Student: Which surface of the target, chorismate mutase, does this 91-residue minibinder cover?

The target sequence is: MTADRLRQLRREIDTIDRELIGLLNQRARVVREVGKEKKAAGTAYTDSLREKEILNRIAEENRGPFPTASLQKLFGEIFEISKHLEKKSDSD

The starting binder is: SEAEEERRRNLRERRRLREKRDDQIDELAAIQAKGPSGPGGAEAKRKLAEVERRLEASIDAAMEPNPDLEAQRREIRVISAILEEVRALLA

The predicted pose of the binder on its target:
């Protein structure tokens, strides 16, 4: 009974994790396309403004149980990775 | 309840103001992408720097737990006016 319930919950987490991986890569592909468009533009300062607005949206929309500050920290890491992905696009 | 309705109005207004700031960020990026030049270009660049500073301050103020929404509305109007001046300088 308890072991079956734990196995079921672990399978649910695995499914969610696959969806998260897919969404992050979908986001990464869009970020690479943005990098291609920005090559002529040089809009690095406005990136910082957009990142802050995303953090504001998280604070307004997050209803838990994930803590808001933790979710904002995770998005901070996503922002740093995105800057790296834009640089790779420029190298190509 | 009356208190709940006011809370919902406050959240809707904060979202509306955020969306307006997003539009202003989009316009700033578009003008920077074209590269302000010509007779009004130097002044336009100075005004765009002012827009950047005001947007950052406005966004930071909006992150406070109880932001002053009237002040937010005023700042958005000021930023919009500066962007109109930039468009005129570059026309």
């Amino acid at each position: 009974m308890t072991a079956d319930r734990l196995r079921q919950l672990r399978r649910e987490i695995d499914t969610i994790d696959r969806e998260l991986i897919g969404l992050l890569n979908q986001r990464a592909r869009v970020v690479r396309e943005v990098g291609k468009e920005k090559k002529a533009a040089g809009t690095a300062y406005t990136d910082s403004l957009r990142e802050k607005e995303i953090l504001n949206r998280i604070a307004e929309e997050n209803r838990g149980p994930f803590p808001t500050a933790s979710l904002q920290k995770l998005f901070g890491e996503i922002f740093e990775i995105s800057k790296h992905l834009e640089k790779k696009s420029d190298s190509d | 309840s009356e208190a709940e309705e006011e809370r919902r109005r406050n959240l809707r207004e904060r979202r509306r103001l955020r969306e307006k700031r997003d539009d202003q960020i989009d316009e700033l990026a578009a003008i920077q992408a074209k590269g302000p030049s010509g007779p009004g270009g130097a002044e336009a660049k100075r005004k765009l720097a002012e827009v950047e500073r005001r947007l950052e301050a406005s966004i930071d103020a909006a992150m406070e737990p109880n932001p002053d929404l009237e002040a937010q509305r005023r700042e958005i109007r000021v930023i919009s006016a500066i962007l109109e001046e930039v468009r005129a300088l570059l026309a």

Tutor: Two binder helices lie along a helical stretch of the target. Its Tyr45, Thr46 and Leu49 offer a packing surface, followed by the charged Arg50, Lys52, Glu53, Arg57 and Glu60. All structures and outcomes here are computed predictions, with no affinity measured. Each variant is built on and compared with the template, the best design so far.

Student: What about E56D+I59M? Binder Glu56 hydrogen-bonds to target Tyr45, touches Leu49 and pairs with Lys52, while binder Ile59 meets Leu49, Lys52, Glu53 and Asn56.

Tutor: This variant is expected to be a much weaker binder. It has no reliable pose. Aspartate may lack the reach and methionine the shape, but their effects cannot be separated.

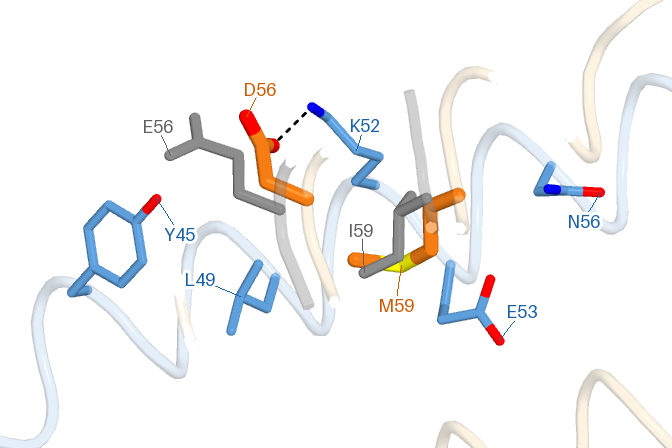
E56D+I59M is shown near target Tyr45, Leu49 and Lys52, with old side chains gray, new ones orange and target residues blue. These views use one predicted model apiece and draw its polar contacts as dashes; the description keeps to bonds found in a majority of the models.

Student: And L28Q+L55P? These binder leucines rest on target Thr46 and Leu49, respectively.

Tutor: A much weaker binder is predicted, with no dependable placement. Proline probably disrupts the second helix, and polar glutamine may also pack less well.

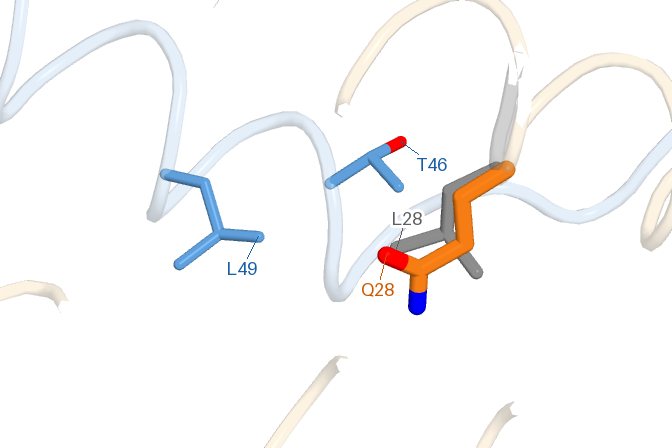
L28Q is overlaid on the template's pose beside target Thr46 and Leu49.

Student: Binder Ile25 sits against target Leu49 and Arg50. What does I25L do?

Tutor: Predicted binding is about the same, so the template stays. Leucine keeps those partners and adds target Thr46, while binder Leu55 loses Leu49. The changes may offset each other.

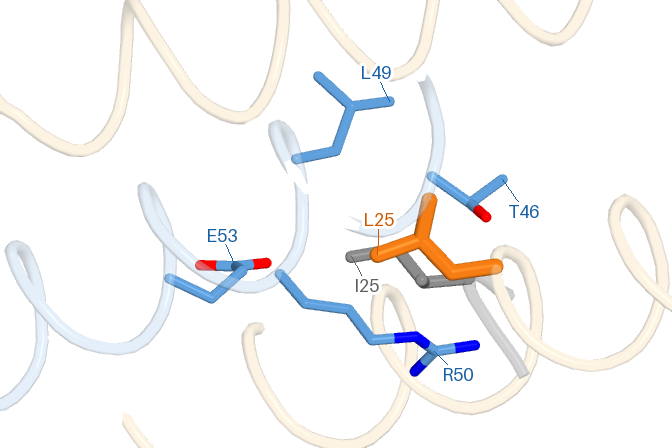
I25L appears with target Thr46, Leu49, Arg50 and Glu53.

Student: How about E52D+D60K? Binder Glu52 leans on target Tyr45, and binder Asp60 forms a salt bridge with target Lys52.

Tutor: Expect a far weaker binder. Its placement is uncertain, but lysine facing lysine plausibly turns attraction into repulsion, and the shorter aspartate may miss Tyr45.

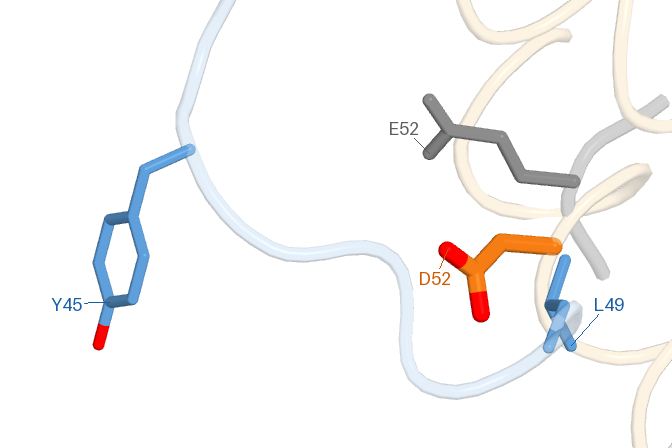
E52D is drawn beside target Tyr45 and Leu49.

Student: What of I25V+E52Q, where the isoleucine contacts target Leu49 and Arg50, and the glutamate Tyr45?

Tutor: It is expected to be a weaker binder, and no trustworthy pose emerges. Valine offers less nonpolar surface and glutamine drops a charge, so either could contribute.

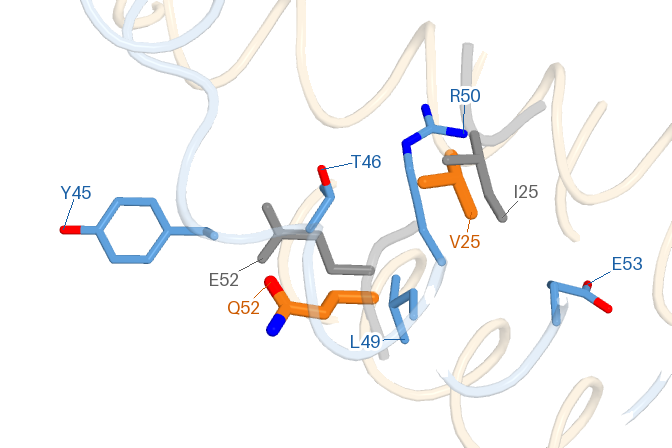
I25V+E52Q is shown with target Tyr45, Leu49 and Arg50.

Student: Binder Asp26 makes a salt bridge with target Arg50. What happens with D26G?

Tutor: The prediction is a weaker binder, without a settled pose. Glycine cannot make that bridge, and its flexibility may also loosen the helix.

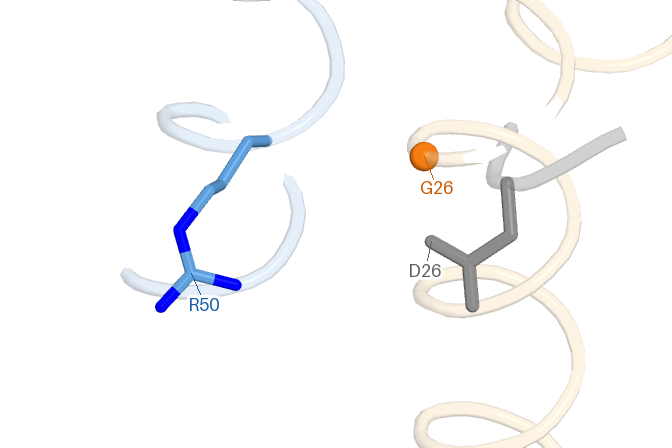
D26G is pictured next to target Arg50.

Student: And D26A+I59P? That changes the same partner of target Arg50, plus the isoleucine lying across Leu49, Lys52 and Glu53.

Tutor: This one is expected to be a much weaker binder. Its contacts cannot be assigned reliably. Alanine removes the charge, and proline, lacking a backbone amide hydrogen, likely distorts the second helix.

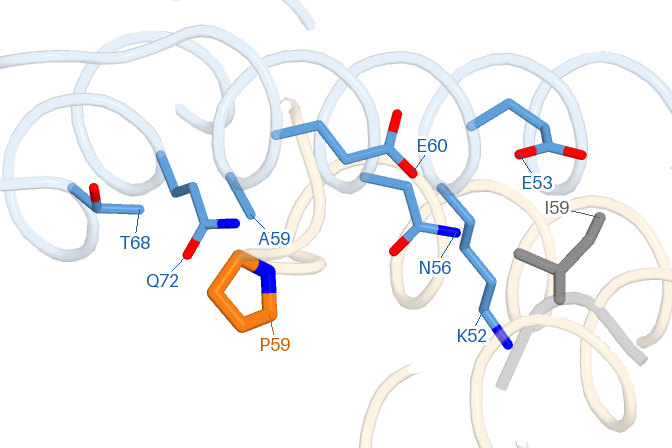
I59P is superimposed on the template's pose near target Lys52, Glu53 and Asn56.

Student: What about R15I+I25L+A33N? Binder Arg15 grazes target Glu60, Ile25 contacts Leu49 and Arg50, and Ala33 just reaches target Ala40 and Ala41.

Tutor: It is expected to be a stronger binder and becomes the template. Asn33 hydrogen-bonds to the target backbone at Glu37, Lys39 and Ala40, while Ile15 and Leu25 keep their predecessors' partners. Binder Gln32 and Glu52 gain hydrogen bonds to target Thr46, and binder Leu11 meets Glu60, though some packing elsewhere is lost. The added hydrogen bonds may explain the gain, but no substitution can be credited alone.

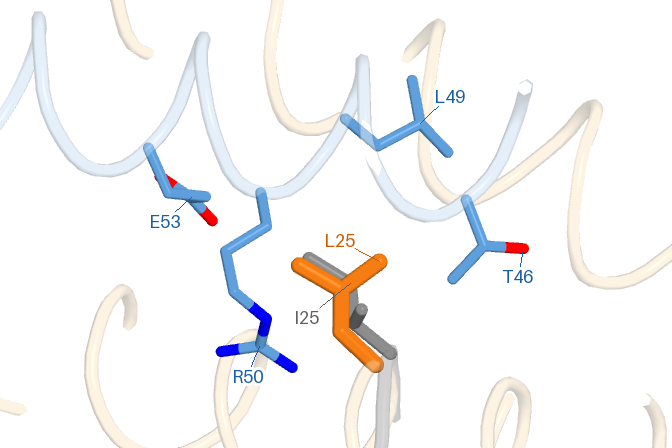
I25L is displayed among target Thr46, Leu49, Arg50 and Glu53.

Student: Binder Ser58 and Glu84 have no consistent contact with the target. How does S58A+E84A fare?

Tutor: A stronger binder is expected, and both substitutions are carried forward. Neither alanine makes a steady target contact, so the interface does not explain this. Alanine's preference for helices might help.

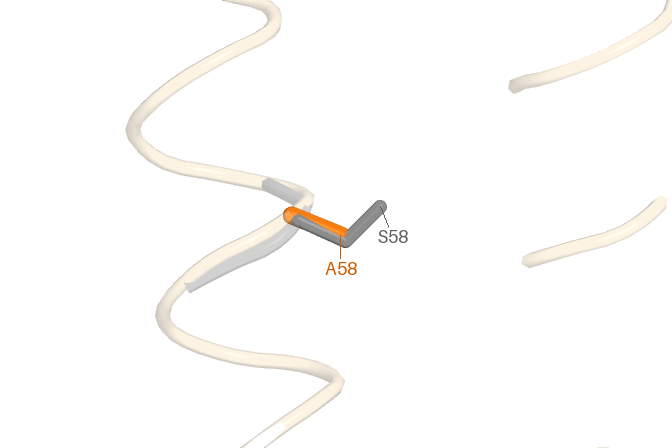
S58A is shown with no target residue close enough to draw.

Student: Binder Asp22 lies close to target Glu53, which is also negative. What does D22I give?

Tutor: This variant is expected to be a much stronger binder, and it takes over as template. Ile22 packs against Glu53, probably replacing repulsion with contact along the glutamate's carbon chain. Binder Arg14 now pairs with target Glu60, which binder Leu11 slips away from, and Ile15 reaches target Glu61. Binder Arg18 gains a hydrogen bond to Glu53's backbone and loses its like-charge encounter with target Arg57.

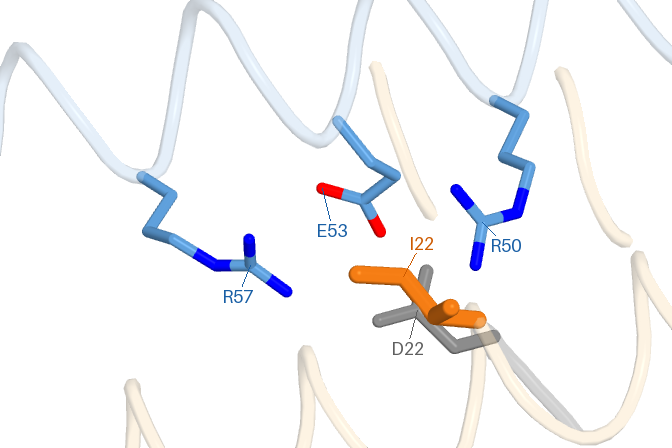
D22I appears beside target Arg50, Glu53 and Arg57.

Student: And L25F+D26E? Binder Leu25 now nestles among target Thr46, Leu49 and Arg50, and Asp26 pairs with that arginine.

Tutor: A far weaker binder is predicted, with no convincing pose. Both side chains grow, so crowding is plausible, though either could be responsible.

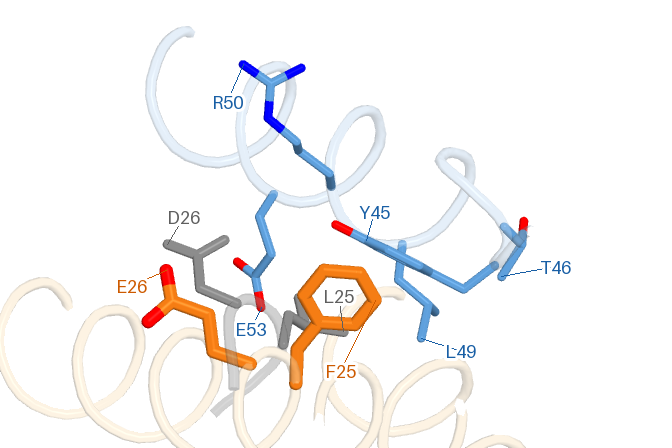
L25F+D26E is drawn with target Thr46, Leu49 and Arg50.

Student: What about R14E+L25E, changing that leucine and the arginine paired with target Glu60?

Tutor: That is expected to be a much weaker binder, and its position is unresolved. Glu14 would likely repel Glu60, while Glu25 would put a charge into a largely nonpolar contact.

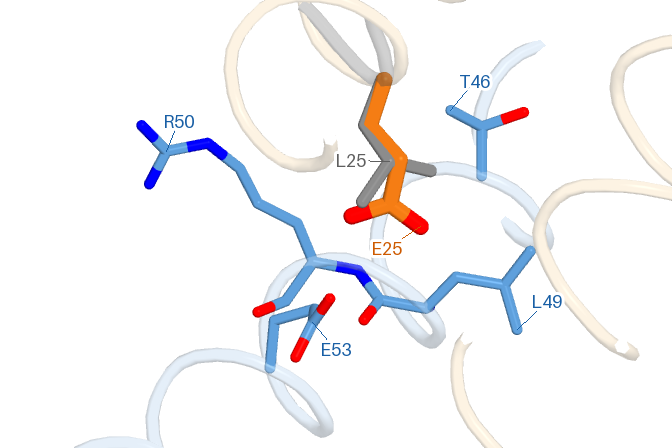
L25E is laid onto the template's pose near target Thr46, Leu49 and Arg50.

Student: Binder Arg18 bridges to target Glu53 and Glu60 and lies against Asn56 and Arg57. Binder Arg21 also pairs with Glu53. What follows from R18Q+R21H?

Tutor: The expectation is a much weaker binder, lacking a reliable pose. Glutamine and histidine are shorter and largely uncharged, so they probably cannot hold those glutamates as the arginines do.

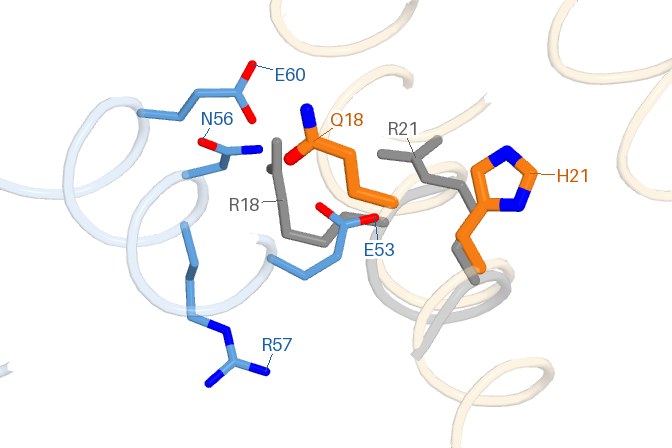
R18Q+R21H is overlaid on the template's pose with target Glu53, Asn56, Arg57 and Glu60.

Student: And E52R? Binder Glu52 touches target Tyr45 and hydrogen-bonds to Thr46.

Tutor: It is expected to be a far weaker binder. Arginine still touches Tyr45 but loses the hydrogen bond, suggesting that this site needs an acceptor. Farther away, binder Arg18 trades its salt bridge with target Glu53 for one with Glu61 and approaches the positive Arg57, which may add to the cost.

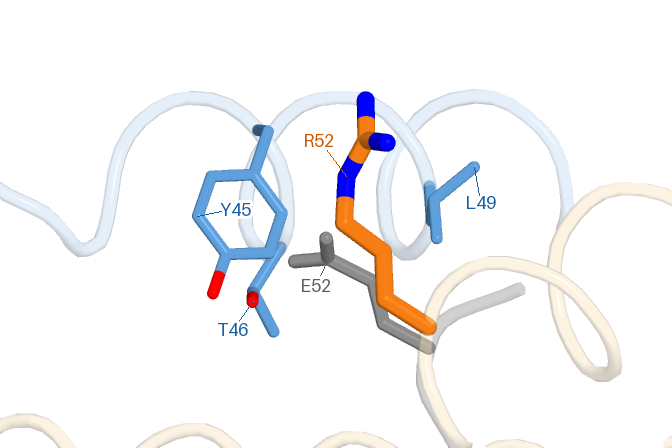
E52R is pictured with target Tyr45, Thr46 and Leu49.

Student: How about L11F+E19D? Binder Leu11 only brushes target Glu60 and Arg63, and binder Glu19 pairs with Arg57.

Tutor: A comparable binder is expected, leaving the template unchanged. Phe11 settles against Glu60 and Asp19 keeps the salt bridge, so this edge seems fairly tolerant.

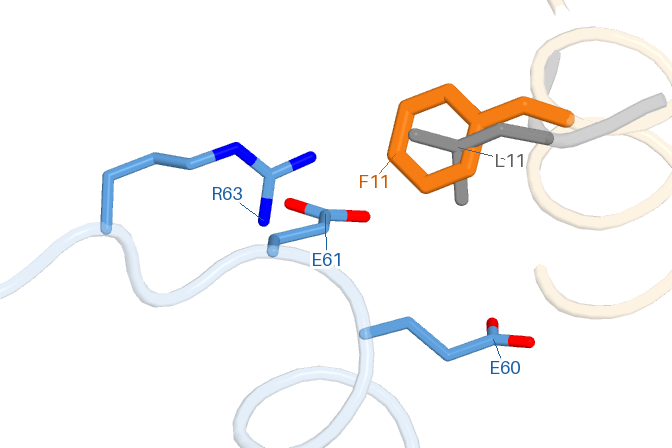
L11F is shown near target Glu60, Glu61 and Arg63.

Student: What does I15R+L25I+N33A do? Binder Ile15 touches target Glu61, Leu25 contacts Thr46, Leu49 and Arg50, and Asn33 bonds to the target backbone at Glu37 and Lys39.

Tutor: Restoring these starting residues is expected to give a much weaker binder. Arg15 pairs with Glu61 and Ile25 keeps the same neighbors, but Ala33 loses the backbone hydrogen bonds, and binder Arg18 loses its bonds to target Glu53. Since I25L alone makes little difference in the starting design, positions 15 and 33 are the likelier causes.

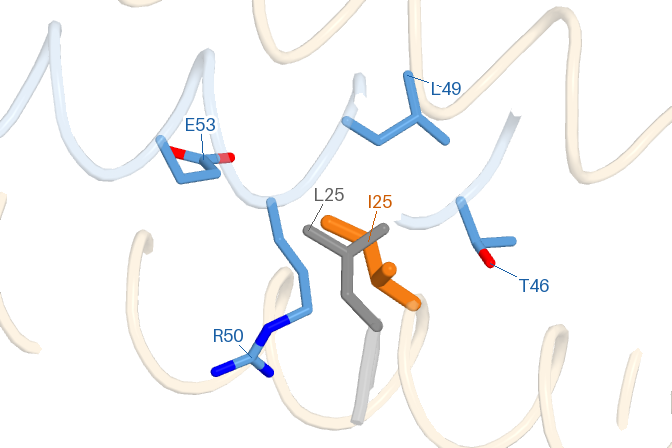
L25I appears among target Thr46, Leu49, Arg50 and Glu53.

Student: And A29V+E56Q? Binder Ala29 rests on target Thr43, while binder Glu56 hydrogen-bonds to Tyr45 and packs against it and Leu49.

Tutor: A much weaker binder is the prediction. Gln56 preserves those contacts, but Val29 meets target Thr46 instead. Binder Ile15 loses target Glu61, and Arg18 loses its bonds to Glu53. The added bulk or the missing charge may shift the binder.

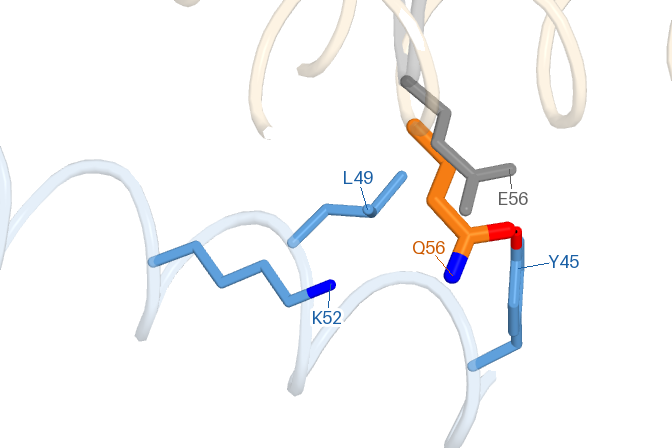
E56Q is drawn alongside target Tyr45, Leu49 and Lys52.

Student: Binder Gln32 hydrogen-bonds to target Thr46. What about Q32N?

Tutor: It is expected to be a much weaker binder. Asparagine only skims target Gly42 and Thr46, and binder Leu25 and Glu52 lose their Thr46 contacts too. With one less methylene, the amide probably falls short.

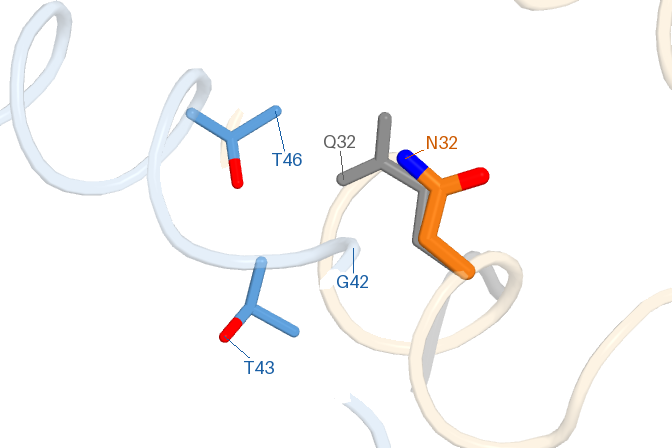
Q32N is shown by target Gly42, Thr43 and Thr46.

Student: Which design is best overall?

Tutor: The template carrying R15I+D22I+I25L+A33N+S58A+E84A. It is expected to be a much stronger binder than the start, and its interface is predicted with confidence.

Its sequence is: SEAEEERRRNLRERIRLREKRIDQLDELAAIQNKGPSGPGGAEAKRKLAEVERRLEAAIDAAMEPNPDLEAQRREIRVISAILAEVRALLA

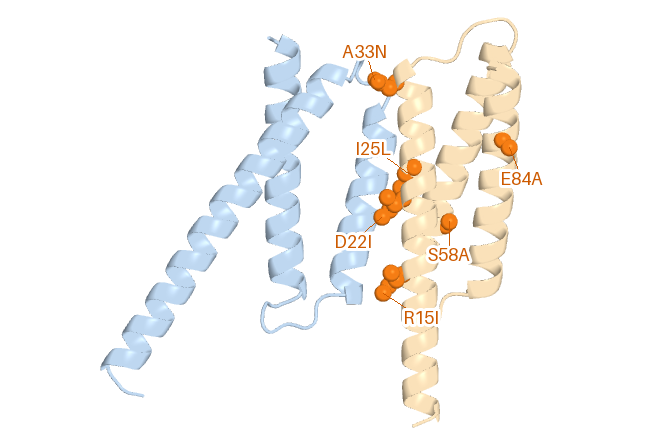
The whole final complex is shown with the target pale blue, the binder pale orange and side chains that differ from the start as orange spheres.

Student: So what does this target want from a binder?

Tutor: The predictions favor an aliphatic center, with binder Ile22, leucine or isoleucine at 25, Leu28 and Ile59 covering the target from Thr46 to Glu53. Around it they favor complementary charges: binder arginines at 14, 18 and 21 for target Glu60 and Glu53, and binder acids at 19, 26 and 60 for target Arg57, Arg50 and Lys52. They also favor polar groups with enough reach, namely binder Gln32, Glu52 and Glu56 for target Thr46 and Tyr45, and Asn33 for the target backbone.

The evidence is clearest at binder positions 22, 26, 32 and 52, where single substitutions change the outcome. There the predictions argue against an acid at 22, glycine at 26, a shorter amide at 32 and a positive charge at 52. Combined substitutions also suggest avoiding bulk or charge at 25, and proline within the contacting helices.